Tuning a minibinder against the thioesterase YigI

The target was YigI, a medium/long-chain acyl-CoA thioesterase from Burkholderiales. The site lay mostly on its beta strands, where a hydrophobic patch was bordered by positively charged side chains. All structures and binding effects described here were predicted by computation, and none was measured in a laboratory.

Target sequence: MPEAINYSDTASVADNPSLCHLGIRLEEISEGRAIFSLDVNERHRNRIGSLQGGVIATLLDAACGYAGLYEATGKPLQNAVTVTLTINYLRKASGGTLRAVGTVTKAGRKIYFATSELVNEAGELIATAQGAFMRAVQPGP

Starting 65-residue minibinder: QWTPVKSLKDFIRAYKDQVLGDDEDDEDLTEESLDGEDLDDFRRAFNLLKQQQGSDEPKVHFYYI

Backbone model:
Amino acid sequence: MPEAINYSDTASVADNPSLCHLGIRLEEISEGRAIFSLDVNERHRNRIGSLQGGVIATLLDAACGYAGLYEATGKPLQNAVTVTLTINYLRKASGGTLRAVGTVTKAGRKIYFATSELVNEAGELIATAQGAFMRAVQPGP
Amino acid sequence: QWTPVKSLKDFIRAYKDQVLGDDEDDEDLTEESLDGEDLDDFRRAFNLLKQQQGSDEPKVHFYYI
């Protein structure tokens, strides 16, 4: 019963070097939804040991953006650009496995809107984002 | 290059120029050619951008995710 495609391999974001380099993994993608995870380690922390805000932003942007890219089983992911992303930083994080869940709130033909939430292992909300994204033609090889 | 986007018309043009690029074979993307739902989506996105920058003429350059 194919309800969603699970992506648990870093190969599923191999064409995104920034996500791959940070160790951000795509766990699930389906119509209107994407889930990413990150095992926090030393390279993600700021000078006081907390998760760097830019890493949080990267997770939230990826979750929002990828949430609109799934078209159908067997088809390549679509492409998009971020128009704007608004982030609220709600709770400090410094370790463990984080999970970013993105959800499309309005799916347009050229533009989509999405939200995302970053949670820790206890399910506590670390940060949220909302944004607008423009669908793009896939860049050439 | 940062150019202020002064209107919805300019915002739609920025999408065509920056996101679609030289793939000009796509139909006319203008306020007149877009259906109501598409136009509302562009308007909503433009309004969010103005709100975020605190400007009626936001500067834009789009980045791929």

In the starting model, the binder's first helix laid Phe11, Tyr15 and Val19 around the target's Val81, Val83 and Met134. Its second helix covered the target's Ile111 and Phe113, with acidic side chains reaching Lys106 and Arg109. The binder's tail, Phe62 to Ile65, ran alongside the target strand containing Ala80 and Thr82. Every trial mutated the best binder so far, called the reference, and was judged against it.

Trial 1 put leucine in place of Val19, and computed binding stayed about level. This first-helix residue kept its contacts with the target's Val81 and Ala136, reached Met134 and formed a backbone hydrogen bond with Val137. The extra contacts brought no clear advantage, so valine stayed.

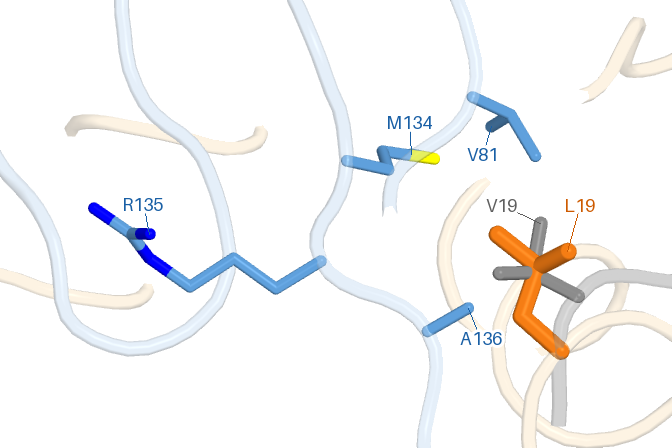
Leucine (orange) in place of Val19 (gray), with the target's Val81, Met134, Arg135 and Ala136 in blue. Dashes in these pictures mark polar contacts in a single prediction; the text goes by what most predictions agree on, which may be fewer bonds.

In trial 2, glutamate in place of Asp17 made little difference to predicted affinity and was not kept. Neither acid made lasting contact with the target from this first-helix position, although the binder's Leu20 now rested against the target's Val137.

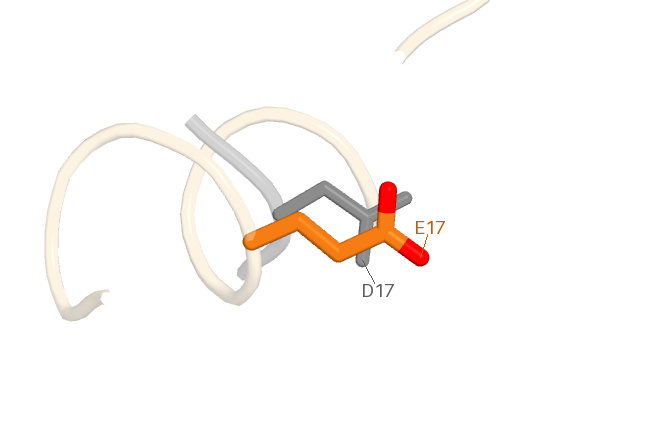
Glutamate in place of Asp17, with no target residue near enough to draw.

Trial 3 tried aspartate in place of Glu37, and the modelled interface fared about the same. Glutamate, in the second helix, had formed a salt bridge with the target's Lys106, which the shorter aspartate lost. The binder's Asp41 also paired with that lysine, perhaps making the bridge dispensable. The reference was unchanged.

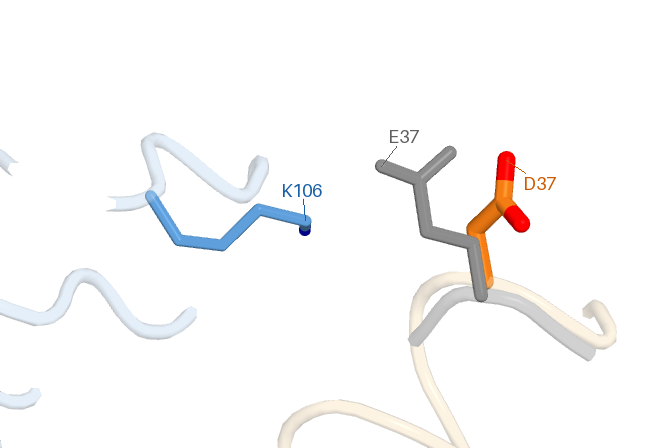
Aspartate in place of Glu37, shown with the target's Lys106.

With leucine in place of Ile65 in trial 4, computed binding hardly moved. The terminal isoleucine had nestled against the target's Gly65, Tyr66, Leu69 and Ala80. Leucine preserved the backbone hydrogen bond to Ala80, but traded Tyr66 and Leu69 for contact with Asp61 and a hydrogen bond from its backbone to Asn16. The exchange looked roughly even, and isoleucine remained.

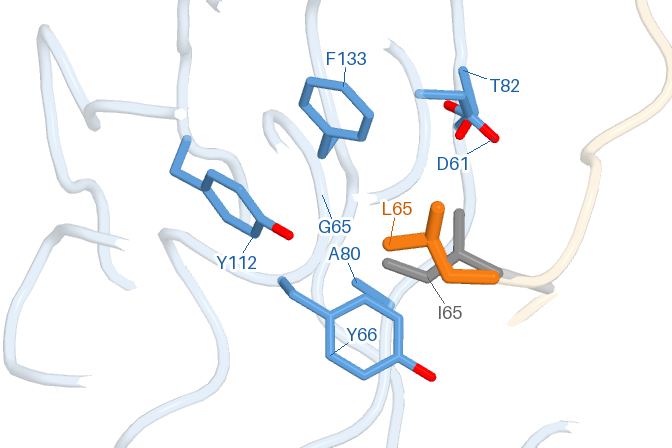
Leucine in place of Ile65, among target residues including Asp61, Gly65, Tyr66 and Ala80.

Trial 5 placed glutamate in place of Leu34, and the modelled interface deteriorated. This loop leucine had only grazed the target's Lys110, and glutamate found no stable partner. Next door, the binder's Asp35 lost its salt bridge to the target's Arg109, while Leu20 gained contact with the target's Val137. Another charge may have unsettled an already acidic loop, and the mutation was dropped.

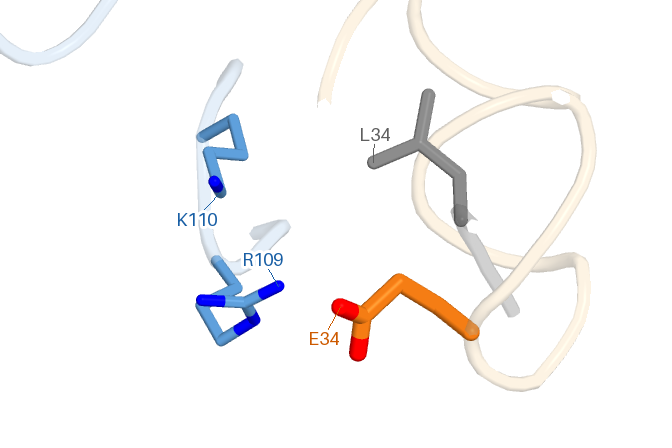
Glutamate in place of Leu34, near the target's Arg109 and Lys110.

In trial 6, serine in place of Tyr63 raised computed binding. Both residues formed the same backbone hydrogen bond with the target's Thr82. The binder's Leu20 gained contact with the target's Val137, but that had also happened in trials 2 and 5 without benefit. A small side chain may simply have suited this stretch of the tail, though the contacts did not show why. The serine variant became the reference.

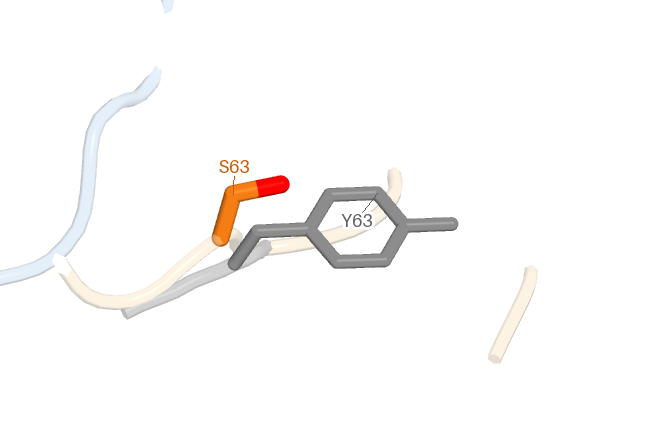
Serine in place of Tyr63, with no target residue within drawing range.

Trial 7 combined leucine in place of Pro4 with tyrosine in place of Lys59, and the modelled interface improved greatly. Neither loop position engaged the target steadily, before or after. Elsewhere, the binder's Gln52 settled against the target's Thr84, while its Leu20 and Leu29 lost their hold on the target's Val137 and Lys110. These shifts did not explain so large a gain. An effect on the binder's own conformation was possible, and neither mutation could be credited alone. Both were carried forward with Ser63.

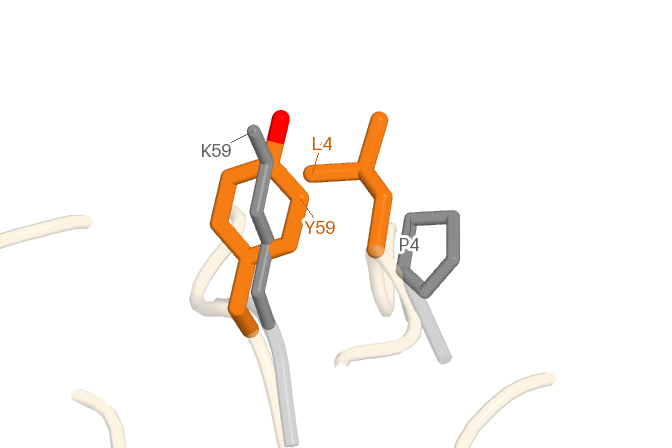
Leucine in place of Pro4 and tyrosine in place of Lys59, with no target residue close enough to show.

Glutamate in place of Asp26, in trial 8, left expected affinity about where it was. The longer side chain reached from a loop to form a new salt bridge with the target's Lys110, while the binder's Gln52 stopped packing against the target's Thr84. Surface salt bridges often yield little because both charges are already well hydrated, which may have applied here. Aspartate was retained.

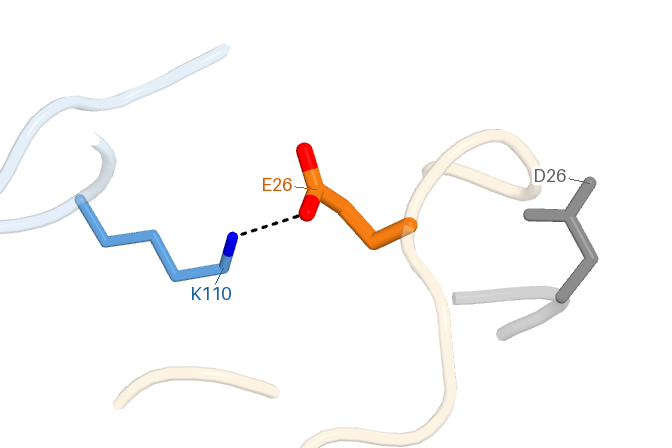
Glutamate in place of Asp26 beside the target's Lys110, with the old binder overlaid on the new pose.

Trial 9 put histidine in place of Ser63, and computed binding went down. The backbone hydrogen bond with the target's Thr82 survived, so the contacts offered no explanation. Serine, which stayed, had now outperformed both tyrosine and histidine, suggesting that a bulky ring was less welcome here.

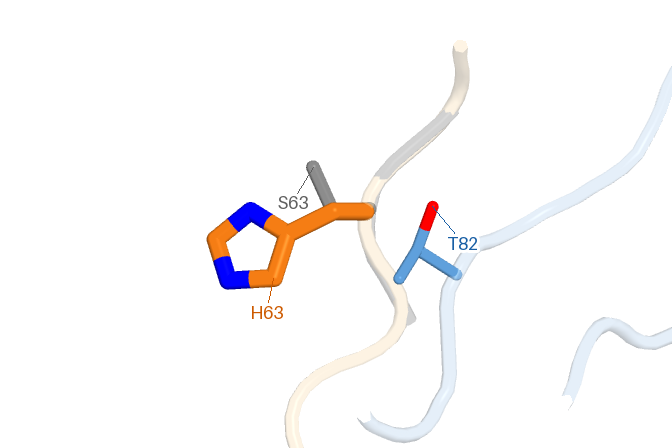
Histidine in place of Ser63, next to the target's Thr82.

Trial 10 tested aspartate in place of Glu37 on the updated reference, with no appreciable change in predicted affinity. The salt bridge to the target's Lys106 disappeared again, and the binder's Gln52 swapped packing against the target's Thr84 for a hydrogen bond to Thr86. Glutamate stayed, although its bridge had now seemed expendable in two backgrounds.

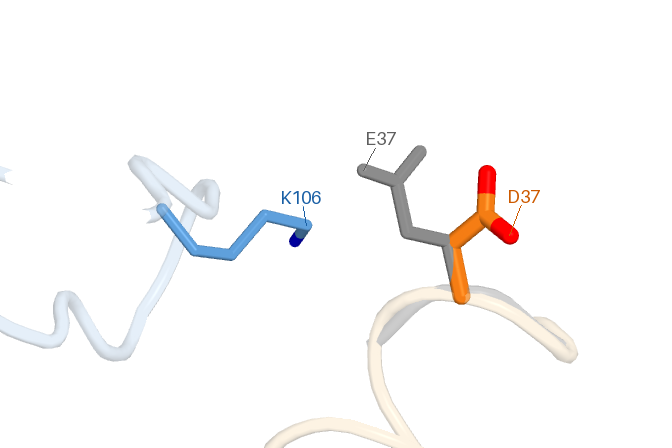
Aspartate in place of Glu37, drawn with Lys106 of the target.

In trial 11, leucine in place of Ala45 left the modelled interface about as good as before. From the second helix, alanine had touched the target's Ile111 and Phe113, whereas leucine reached Val83, Ile111, Ala132 and Met134. The binder's Tyr15, Leu20 and Leu29 also gained contacts, but its Phe11 lost the target's Val83, and its Asp41 and Leu48 lost Phe113. The added bulk apparently redistributed the packing without improving it, and it was not adopted.

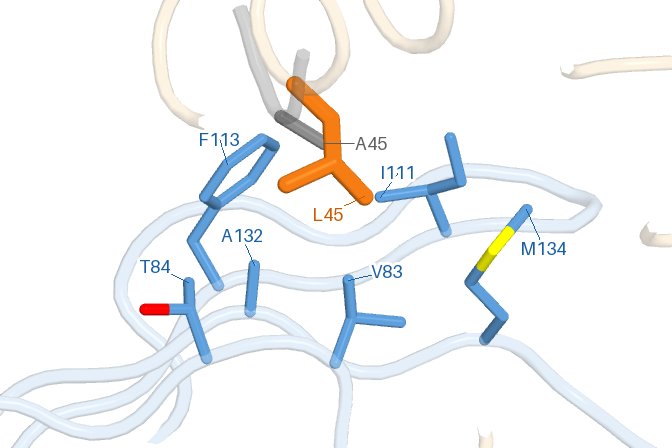
Leucine in place of Ala45, facing the target's Val83, Thr84, Ile111, Phe113, Ala132 and Met134.

Trial 12 paired glutamate in place of Leu20 with isoleucine in place of Phe62, and computed binding fell sharply. Position 20, in the first helix, made only glancing contact either way. In the tail, Phe62 had spanned the target's Val81, Val83 and Met134, while isoleucine merely brushed Val81. The binder's Phe42 also lost the target's Met134, and new contacts from the binder's Leu34 and Leu49 did not compensate. Losing the ring was a plausible cause, but this trial could not separate the two mutations. Both were discarded.

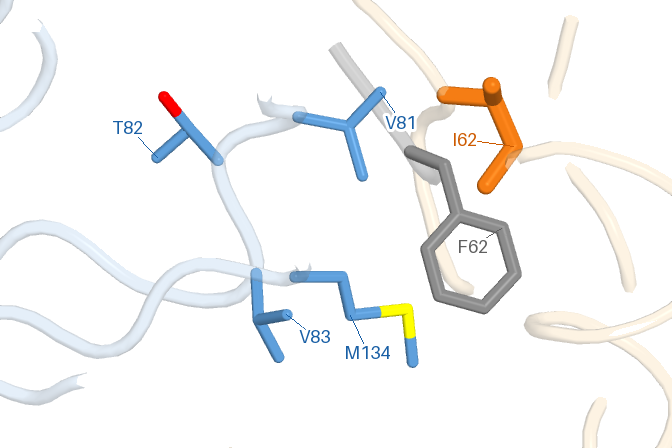
Isoleucine in place of Phe62, with the target's Val81, Thr82, Val83 and Met134.

Trial 13 introduced glycine in place of Gln1 and threonine in place of Ser33, a pair expected to reduce affinity. Neither loop position had a lasting target contact in either version, so the contacts left the decline unexplained. Either mutation could have been responsible, and neither was kept.

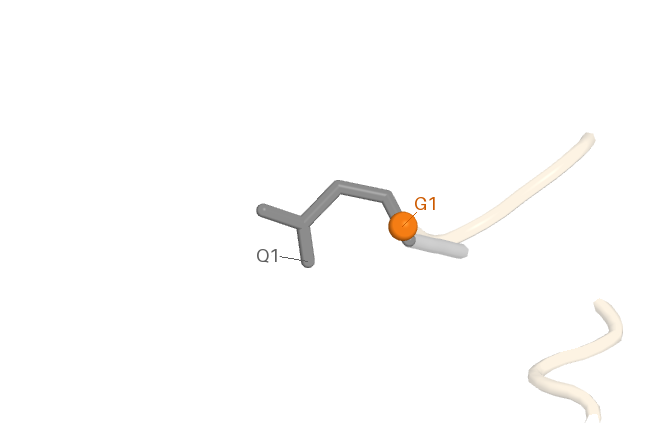
Glycine in place of Gln1, with no target residue near enough to appear.

With glycine in place of Ile65 in trial 14, the modelled interface deteriorated. Glycine only skimmed the target's Asn16 and Ala80, giving up both the hydrophobic packing and the backbone hydrogen bond to Ala80. Among other shifts, the binder's Tyr15 lost its hydrogen bond to the backbone of the target's Arg135. Since leucine had been tolerated, a sizeable aliphatic side chain probably helped hold the tail down. Isoleucine stayed.

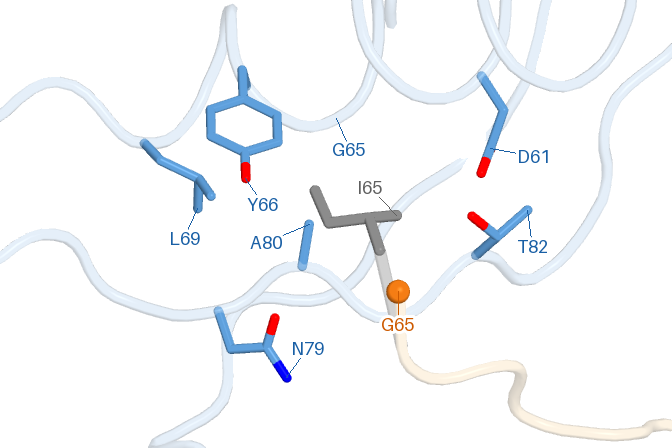
Glycine in place of the binder's Ile65, with target residues including Gly65, Tyr66, Leu69 and Ala80.

Trial 15 put lysine in place of Arg13, and computed binding was essentially unchanged. The swap preserved the charge at a first-helix position where neither residue held on to the target. The reference kept arginine.

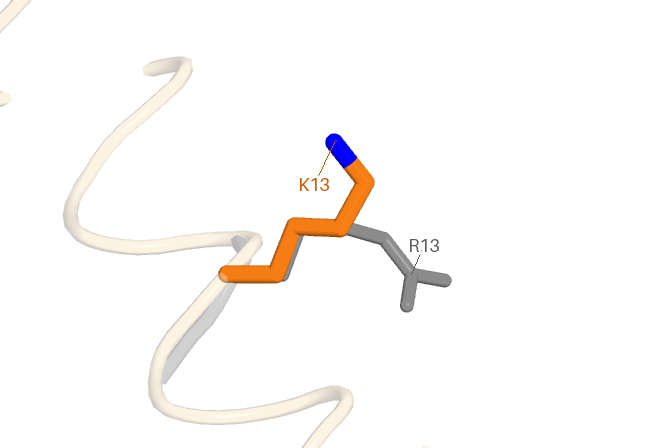
Lysine in place of Arg13, with no target residue close enough to draw.

In trial 16, valine in place of Phe62 lowered computed binding. Valine still met the target's Val81 but fell short of Val83 and Met134. The binder's Phe42 again lost Met134, and its Leu49 and Gln52 lost packing against the target's Thr84, while its Leu20, Leu29 and Leu34 gained peripheral contacts. This single mutation supported the inference that the large ring mattered, although it did not establish how much of the steeper fall in trial 12 came from position 20. Phenylalanine was retained.

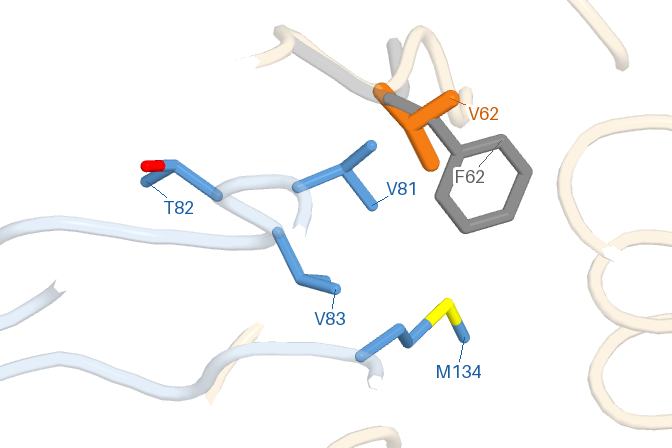
Valine in place of Phe62, with the target's Val81, Thr82, Val83 and Met134.

The best design overall came from trial 7, carrying leucine in place of Pro4, tyrosine in place of Lys59 and serine in place of Tyr63. Its computed binding was far better than that of the start, and its interface was predicted with confidence.

Final sequence: QWTLVKSLKDFIRAYKDQVLGDDEDDEDLTEESLDGEDLDDFRRAFNLLKQQQGSDEPYVHFSYI

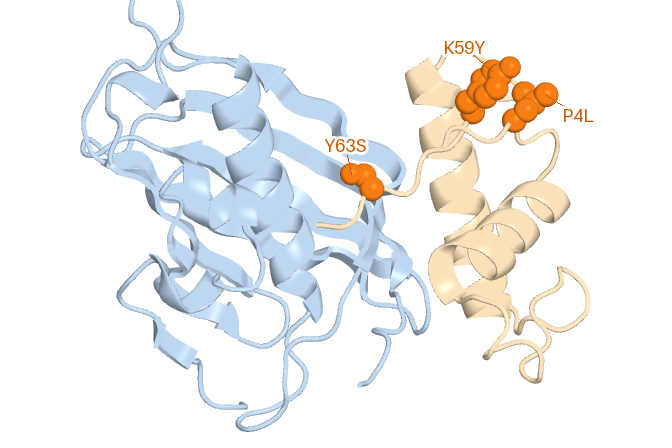
The final complex, with the target in pale blue, the binder in pale orange and the side chains that differ from the start as orange spheres.

Taken together, the predictions favored aromatic cover over the target's Val81, Val83 and Met134, supplied by the binder's Phe62 along with Phe11, Tyr15 and Phe42, though only Phe62 was varied. They favored a tail hydrogen-bonded through its backbone to the target's Ala80 and Thr82, with serine at position 63 and isoleucine or leucine at 65. The binder's Asp38 and Asp41 met the target's Arg109 and Lys106, and its second helix covered Ile111 and Phe113, with alanine sufficient at 45. Away from the interface, Leu4 and Tyr59 were favored as a pair.

Extra bulk at binder positions 19 and 45, or salt bridges from 26 and 37, made little predicted difference. The models argued against a smaller branched residue at 62, a ring at 63, glycine at 65 and glutamate at 34.